The target is a PEP-CTERM sorting domain-containing protein from Gammaproteobacteria.

Target sequence: MKHFTYALALAGLLGLNAGAQAAIVSVDVDRFEEGFQNIQDTTLDSAPVTDTVSLTPANGVATSRTVAINVLSYSAGATNQLTVTADPTVSLLDVINEVGEDSEVRVSWVIPASLIPNDAFNTFFRIAVLQSDGNDLSVEFLLNGTALGNFAVPGNTFNQDLLFTASAAQINAGGTLEMIINGQAGWDADFDDIGFAYETPTAAPEPVSLALFGAGLIGMRRLRRRAIPA

Starting nanobody sequence, numbered sequentially along the chain: EVQLVESGGGVVQPGGSLRLSCAASGFTFSDYMMAWYRQAAGIERELIASIIPNGGPNYVDSVKGRFTISRDNSENTMYLQMNSLRAEDTGLYYCARYDFGDEITVYWGQGTLVTVSS

Predicted starting complex, target first:
Amino acid sequence: MKHFTYALALAGLLGLNAGAQAAIVSVDVDRFEEGFQNIQDTTLDSAPVTDTVSLTPANGVATSRTVAINVLSYSAGATNQLTVTADPTVSLLDVINEVGEDSEVRVSWVIPASLIPNDAFNTFFRIAVLQSDGNDLSVEFLLNGTALGNFAVPGNTFNQDLLFTASAAQINAGGTLEMIINGQAGWDADFDDIGFAYETPTAAPEPVSLALFGAGLIGMRRLRRRAIPA
Amino acid sequence: EVQLVESGGGVVQPGGSLRLSCAASGFTFSDYMMAWYRQAAGIERELIASIIPNGGPNYVDSVKGRFTISRDNSENTMYLQMNSLRAEDTGLYYCARYDFGDEITVYWGQGTLVTVSS
């Protein structure tokens, strides 16, 4: 399926009209189709448990993924186990805290420089929360240490996309994209793939010289992955 | 038909405040992420704040701490409270709805003009 990079100009007579619908180019960063990881932290006050895998362009533009996890506290009498699984067989990131356990999960990606046209605008990173349990959580993104935003995600969230604005220059610098997830004690959640998106100025032809010979910036359409069999 | 109608724009002095509203119709408002965009003269529109159905907000740095996005799902209305306004906040403000299907698309309102001048 081809992606449209064309949007019709506004009606100029009134000088004010944003009613045109624009298609946004999407680029996968990590589809969670490669790099099996299963890591656990069962100790309080320890150094974070980390694991790093290499990723190929078939999985998105990220060249590696690092998961770093740390149990922060637990209730008396609770089992103190945090498990994070990046599972290519279901194409998702799964986080399970035992009841009464508070934790922090950090996922970081190395992304290449120069991924999008320099005149790209309306640029953002995106991740989907497929599902969360009854506990609230927060999701923060940083790019090269610069905060892009923080969403409070109420418990029992399903199929919710979160957007984190970054400029075209920030994305084209490449570097380290980091997601930080925290929540109420006992929080569980599943996350779908992460990507970024952008628009280009109208009337530009499909930019063969910009996209086809590089890191796969051709506009892509794909079915949203879901954790449930429904 | 999806309809987004902005209101509340006007002329205000630097340091002043304004509250924008976006009335939504033609869809189940409570199911969708909504956003505010700003377009200054001579540049492309930019996302400045977004809000998920359950009320979680997000902001770009240039407005963080000065602007507050909110929604009232029972009234099908999104708001932008703008405080400590600066000349660089002058522009056309758009309400937007995101669709996250196989393709990401955005539906726009007509915009409401905010002018910050002494």
């Amino acid at each position: 399926m081809k992606h449209f990079t064309y949007a019709l100009a506004l009606a100029g007579l009134l000088g004010l009209n944003a009613g045109a619908q624009a298609a946004i180019v999407s680029v996968d960063v990590d589809r969670f189709e490669e790099g099996f990881q299963n890591i656990q932290d069962t100790t309080l006050d320890s150094a974070p448990v980390t694991d790093t895998v290499s990723l190929t362009p078939a999985n998105g533009v990220a060249t590696s993924r690092t998961v770093a996890i740390n149990v922060l506290s637990y209730s008396a009498g609770a089992t103190n186990q945090l498990t994070v699984t990046a599972d290519p067989t279901v194409s998702l990131l799964d986080v399970i805290n035992e009841v009464g356990e508070d934790s922090e999960v950090r996922v970081s990606w190395v992304i290449p420089a120069s991924l999008i046209p320099n005149d790209a605008f309306n640029t953002f990173f995106r991740i989907a929360v497929l599902q969360s349990d009854g506990n609230d959580l927060s999701v923060e993104f940083l790019l090269n240490g610069t905060a892009l935003g923080n969403f409070a995600v109420p418990g029992n969230t399903f199929n919710q996309d979160l957007l984190f604005t970054a400029s075209a220059a920030q994305i084209n610098a490449g570097g380290t994209l980091e997601m930080i997830i925290n929540g109420q004690a006992g929080w569980d959640a599943d996350f779908d793939d992460i990507g970024f998106a952008y628009e280009t100025p109208t009337a530009a032809p499909e930019p063969v010289s910009l996209a086809l010979f590089g890191a796969g910036l051709i506009g892509m359409r794909r079915l949203r992955r879901r954790a449930i069999p429904a | 038909e999806v309809q987004l109608v902005e209101s509340g724009g006007g002329v205000v002095q630097p340091g002043g405040s304004l509250r924008l509203s976006c009335a939504a119709s033609g869809f189940t408002f409570s199911d969708y992420m909504m956003a505010w965009y700003r377009q200054a003269a001579g540049i492309e529109r930019e996302l400045i704040a977004s809000i998920i159905p359950n009320g979680g907000p997000n902001y770009v740095d240039s407005v963080k701490g000065r602007f507050t996005i909110s929604r009232d799902n029972s009234e099908n209305t999104m708001y932008l409270q703008m405080n400590s306004l600066r000349a660089e906040d002058t522009g056309l403000y758009y309400c937007a709805r995101y669709d996250f299907g196989d393709e990401i698309t955005v539906y726009w309102g007509q915009g409401t003009l905010v002018t910050v001048s002494s």

All structures here are computed rather than measured, so read every effect on binding as a prediction.

## Design 1: Tyr98→Trp

The binder's Tyr98, in CDR3, rests against the target's Phe124 and Leu163. What does a larger ring do here?

Result: Predicted affinity is about the same, and the parent sequence stays. The binder shifts, and tryptophan also reaches target Ile24, but the added contact brings no clear benefit.

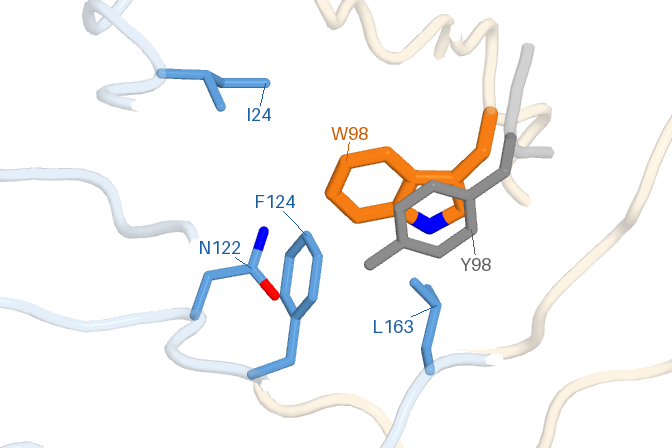
Tyr98→Trp, with the old side chain gray, the new one orange, and target Ile24, Phe124 and Leu163 blue. In every panel, a dashed line is a polar contact in that particular model; the description keeps to bonds found in a majority of the models.

## Design 2: Met33→Leu

In CDR1, Met33 lies against target Leu162 and Leu163. How does a branched hydrophobic residue compare?

Result: The change is computed to be roughly neutral and is not kept. Leucine holds on to target Leu163 in a shifted complex. Binder residues 33 and 52 lose target Leu162, while binder Trp108 gains target Gln21, perhaps an even trade.

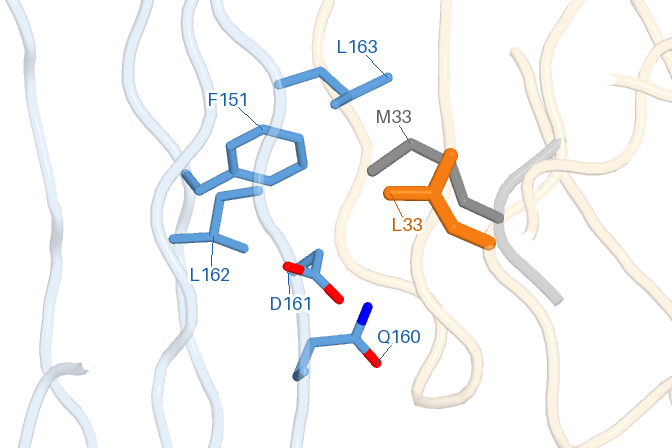
Met33→Leu beside target Leu162 and Leu163.

## Design 3: Met33→Thr + Pro53→Gln

Met33 touches the target's Leu162 and Leu163, while Pro53 in CDR2 meets its Gln160. What if both binder positions become polar?

Result: Predicted affinity rises, making this the parent sequence. Thr33 makes only light contact. Gln53 hydrogen-bonds to the backbone of target Asn159 and uses its own backbone to bond with target Gln160. Replacing proline frees a backbone NH, which may help along this strand, though neither change is tested alone.

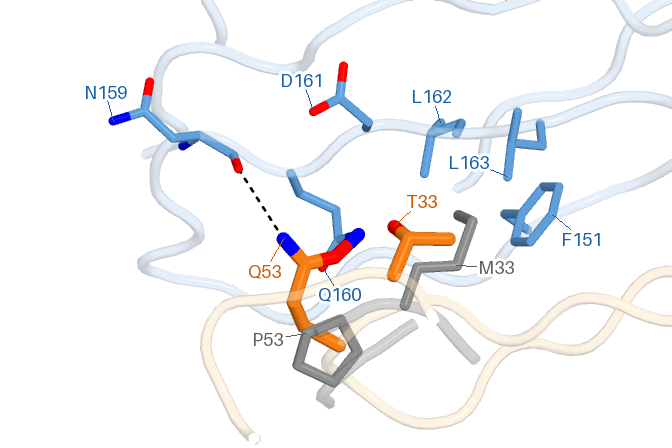
Met33→Thr + Pro53→Gln along target Asn159 to Leu163.

## Design 4: Phe100→Tyr

Phe100 in CDR3 sits among target Phe124, Arg126, Asp161 and Leu163. What follows from adding a hydroxyl to its ring?

Result: The change is computed to be unfavorable, so Phe100 stays. The binder moves, and tyrosine retains only Asp161 of those neighbors. The hydroxyl probably lacks room or is costly to bury.

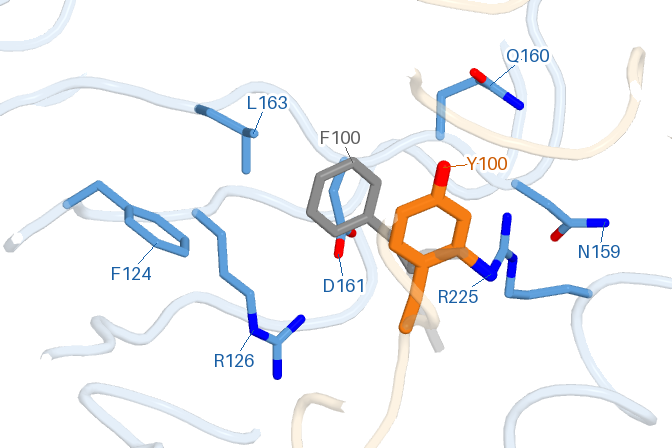
Phe100→Tyr with target Phe124, Arg126, Asp161 and Leu163.

## Design 5: Pro57→Lys + Val106→Ala

Pro57 in CDR2 grazes target Phe151, and Val106 in CDR3 leans on target Ile24. How does the binder fare with a charge at one site and less bulk at the other?

Result: The pair is computed to be favorable and enters the parent sequence. Neither new residue makes much contact, so the gain may come from the binder settling differently. Its Asp31 backbone now bonds to target Gln160, and its Tyr37 replaces its Arg45 and Leu47 in bonding to target Asn122. Design 4 shows those same exchanges, however, so they cannot be the whole explanation.

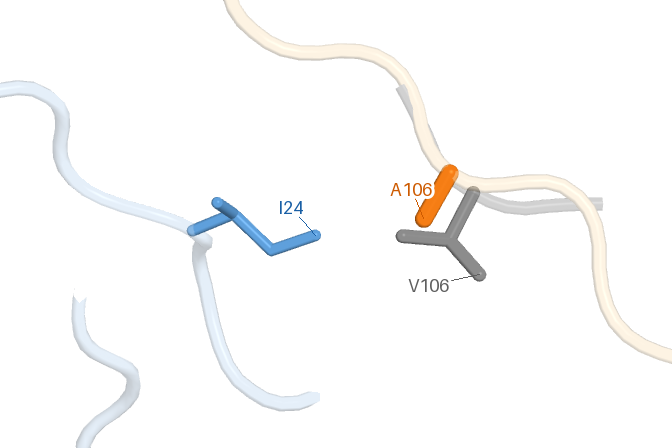
Val106→Ala next to target Ile24.

## Design 6: Tyr98→Phe

The binder's Tyr98 now touches target Ile24 and Phe124 and hydrogen-bonds to target Asn122. What happens without its hydroxyl?

Result: Predicted affinity rises, and Phe98 is carried forward. The ring gives up the hydrogen bond but adds target Leu163 to its contacts, while binder Tyr107 meets target Gln21. This hydrophobic patch seems to suit a compact, nonpolar ring: the larger tryptophan reaches the same residues in Design 1 without a gain.

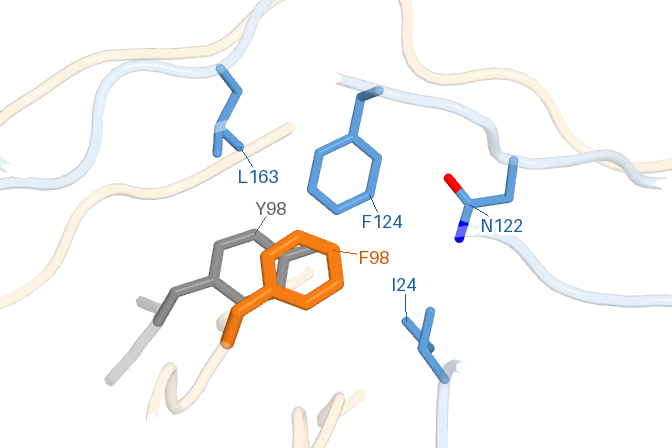
Tyr98→Phe among target Ile24, Asn122, Phe124 and Leu163.

## Design 7: Phe100→Asn + Ala106→His

Binder Phe100 contacts target Phe124, Arg126, Asp161 and Leu163. Binder Ala106 touches target Ile24 and pairs backbones with target Ala22. What do polar side chains do at these sites?

Result: Predicted affinity falls sharply, and both changes are dropped. Asn100 hydrogen-bonds to target Asp161 but loses Phe124 and Leu163. His106 reaches target Phe124 but gives up the backbone pairing. Lost hydrophobic cover and crowding by histidine could both contribute.

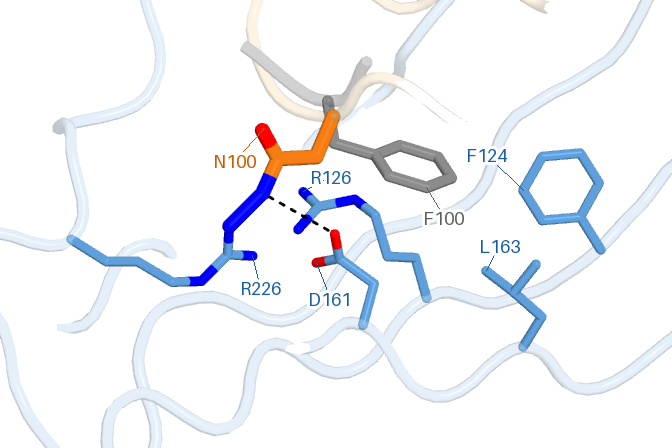
Phe100→Asn with target Phe124, Arg126, Asp161 and Leu163.

## Design 8: Lys57→Thr

The binder's Lys57 only brushes target Asn150, Phe151 and Ala152. Does a short, uncharged residue make a difference?

Result: Predicted affinity holds about level, so Lys57 remains. Thr57 forms a backbone-to-backbone hydrogen bond with target Ala152. The lysine's charge appears dispensable.

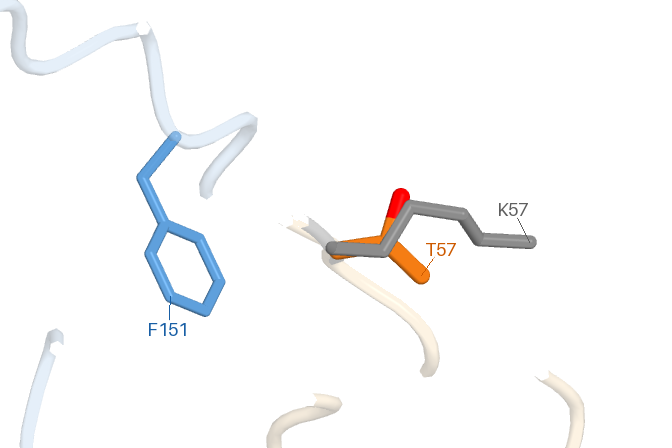
Lys57→Thr near target Phe151.

## Design 9: Ser50→Tyr + Gly101→Ala

Ser50 in CDR2 lightly touches target Phe151 and Leu163, and Gly101 in CDR3 skims target Arg224. What comes of enlarging both?

Result: The pair is computed to be strongly unfavorable and is set aside. Tyr50 presses against both hydrophobic residues and bonds to the Leu163 backbone, while Ala101 finds no lasting partner. The binder shifts, and its Asp31, Thr33 and Tyr37 lose hydrogen bonds. The ring may act as a wedge, or the loop may need glycine's flexibility.

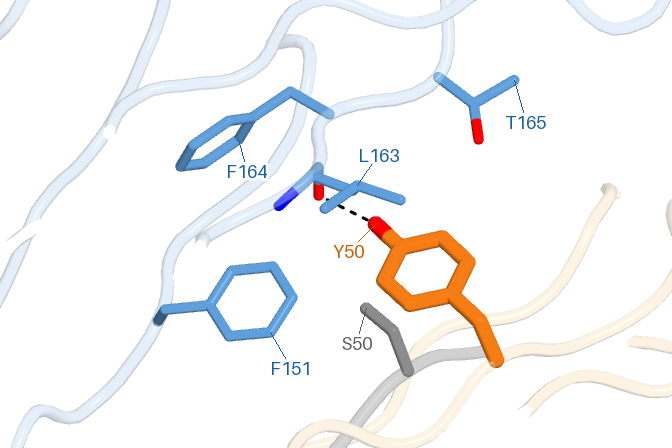
Ser50→Tyr beside target Phe151 and Leu163.

## Design 10: Thr33→Glu

Binder Thr33 now hydrogen-bonds to the backbone of target Asp161 and rests on target Leu163. How does a longer, acidic side chain fare?

Result: Predicted affinity falls, and threonine stays. Glutamate keeps the leucine contact but loses the bond, and binder Asp31 loses its bond to target Gln160. Extra length and a negative charge near Asp161 are plausible causes.

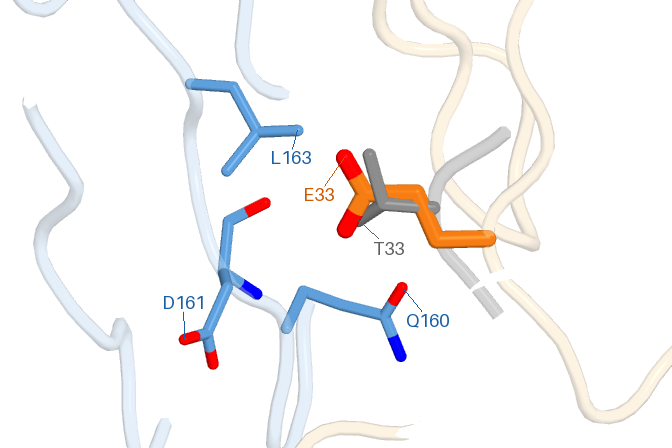
Thr33→Glu facing target Gln160, Asp161 and Leu163.

## Design 11: Phe100→Thr + Ile104→Glu

Binder Phe100 spans target Phe124, Arg126, Asp161 and Leu163. Ile104, also in CDR3, touches target Ile24 and Ser26 and pairs backbones with Ile24. What if they give way to a small polar residue and an acid?

Result: There is a large fall in predicted affinity, and the parent sequence stands. Thr100 keeps only target Asp161. Glu104 leaves its old partners for a salt bridge with target Arg126, and binder Glu103 forms another with target Arg221. These charge pairs apparently cannot replace the lost packing and backbone pairing.

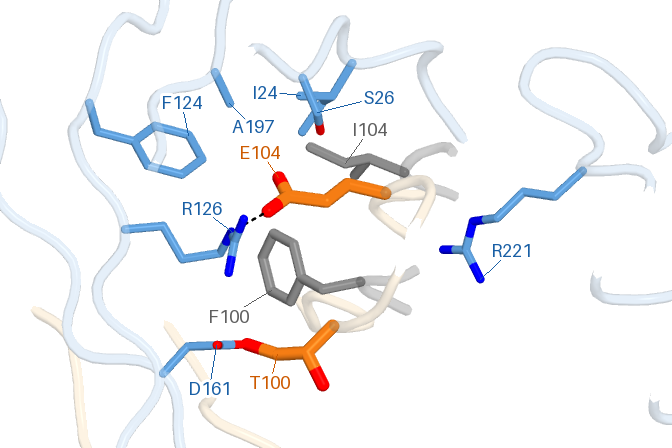
Phe100→Thr + Ile104→Glu with target Ile24, Phe124, Arg126 and Asp161.

## Design 12: Thr105→Ile

Thr105 in CDR3 lies against target Gln21. What does a hydrophobic replacement do?

Result: The computed effect is about neutral, and Thr105 is retained. Isoleucine has no consistent contact with the target, suggesting that this side chain contributes little.

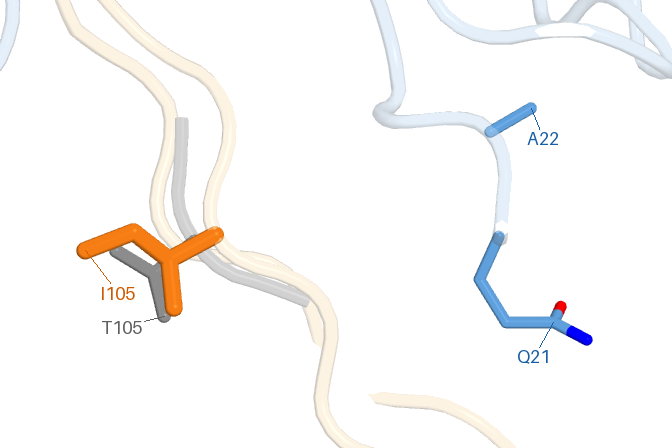
Thr105→Ile near target Gln21 and Ala22.

## Design 13: Thr33→Ala + Lys57→Pro

Binder Thr33 engages the target's Asp161 backbone and Leu163, while binder Lys57 skims target Asn150 to Ala152. What happens on trimming the first and returning the second to proline?

Result: Predicted affinity falls steeply, so neither is kept. Ala33 loses both the hydrogen bond and the leucine contact, and binder Asp31 again loses its bond. Pro57 remains peripheral. The contacts point toward position 33, but proline's backbone constraint may share the cost.

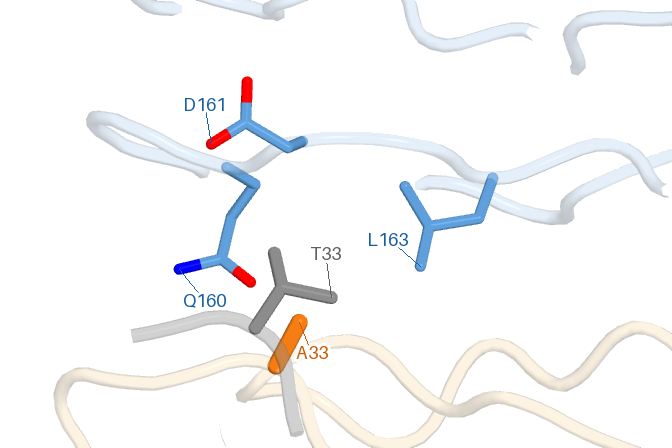
Thr33→Ala facing target Gln160, Asp161 and Leu163.

## Design 14: Lys57→Phe + Asn58→Ser

Next to the loosely engaged Lys57 in CDR2, Asn58 touches target Phe151 and bridges the backbones of target Asn150 and Leu163. How do a ring and a shorter polar residue compare?

Result: Together they are computed to be unfavorable and are dropped. Phe57 gains packing and a backbone bond with target Ala152, but Ser58 loses the bond to Leu163, and binder Val60 leaves target Thr165. Serine may be too short to span the two strands, although its effect is not isolated.

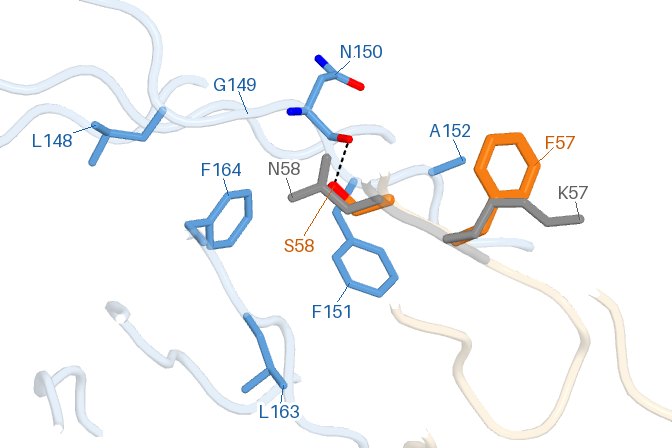
Lys57→Phe + Asn58→Ser with target Asn150, Phe151, Ala152 and Leu163.

## Design 15: Ile52→Leu + Asn54→Asp

In CDR2, Ile52 nestles among target Phe151, Val153, Gln160 and Leu162. Binder Asn54 touches target Pro154 and hydrogen-bonds to target Thr157. What do replacements of nearly equal size do?

Result: They are computed to be highly unfavorable, leaving the parent sequence unchanged. As the binder moves, Leu52 loses target Val153 and Asp54 loses the Thr157 bond. Binder Asp31 and Gln53 also lose hydrogen bonds. Altered branching, the swap of a hydrogen-bond donor for a charge, or both may be responsible.

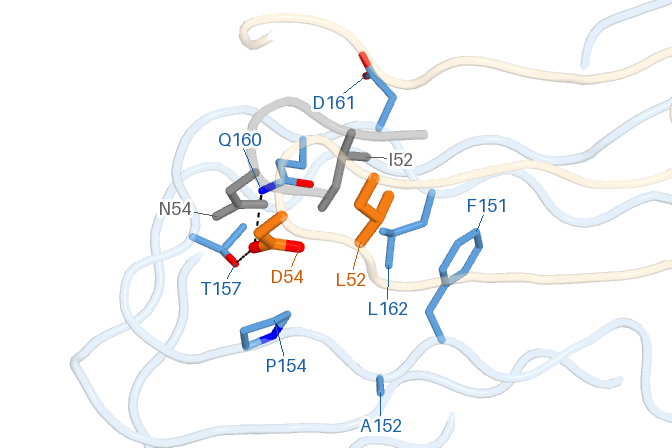
Ile52→Leu + Asn54→Asp with target Phe151, Pro154, Thr157 and Leu162.

## Design 16: Thr33→Asn

Binder Thr33 combines a bond to the target's Asp161 backbone with contact to its Leu163. How does another small, neutral, polar residue perform?

Result: Predicted affinity falls, and Thr33 stays. Asparagine keeps the bond but loses the leucine, and binder Asp31 loses its bond to target Gln160. Since glutamate keeps only the packing and alanine neither, threonine probably suits this site by supplying both a hydroxyl and a methyl group.

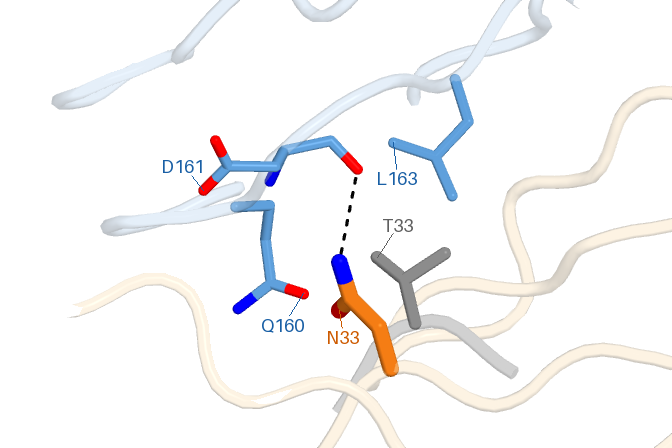
Thr33→Asn facing target Gln160, Asp161 and Leu163.

## What the predictions favor

The best overall is Design 6, with predicted affinity far above the start and a confidently modeled interface. It carries Met33→Thr + Pro53→Gln + Pro57→Lys + Tyr98→Phe + Val106→Ala.

Final sequence: EVQLVESGGGVVQPGGSLRLSCAASGFTFSDYTMAWYRQAAGIERELIASIIQNGGKNYVDSVKGRFTISRDNSENTMYLQMNSLRAEDTGLYYCARFDFGDEITAYWGQGTLVTVSS

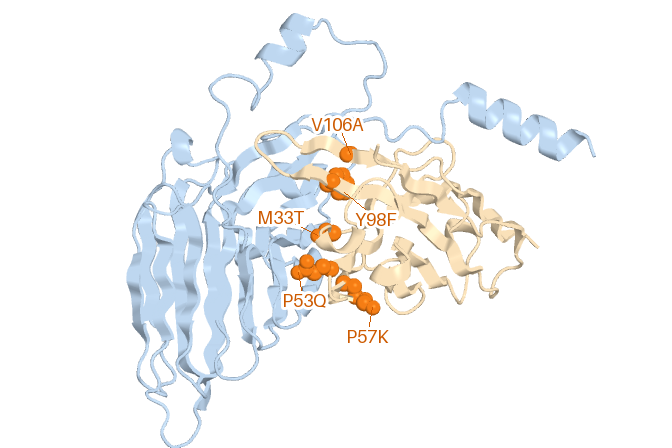
The final complex, with the target pale blue, the binder pale orange, and side chains that differ from the start as orange spheres.

The predictions favor phenylalanine at binder positions 98 and 100, covering the target's hydrophobic Phe124 and Leu163. Nearby, binder Ile104 and Ala106 pair backbones with target Ile24 and Ala22.

Along target residues 150 to 163, they favor a close fit combined with hydrogen bonds, many to backbone. The binder supplies these through a small, branched Thr33, a hydrophobic Ile52 and neutral amides at 53, 54 and 58, though the evidence for those CDR2 residues comes from paired changes. Binder positions 57 and 105 appear more tolerant.

The models argue against polar replacements at binder position 100, against the tested designs with acids at 33, 54 or 104, and against enlarging 50 and 101 together. They favor preserving the central packing and backbone bonds over trading them for new contacts.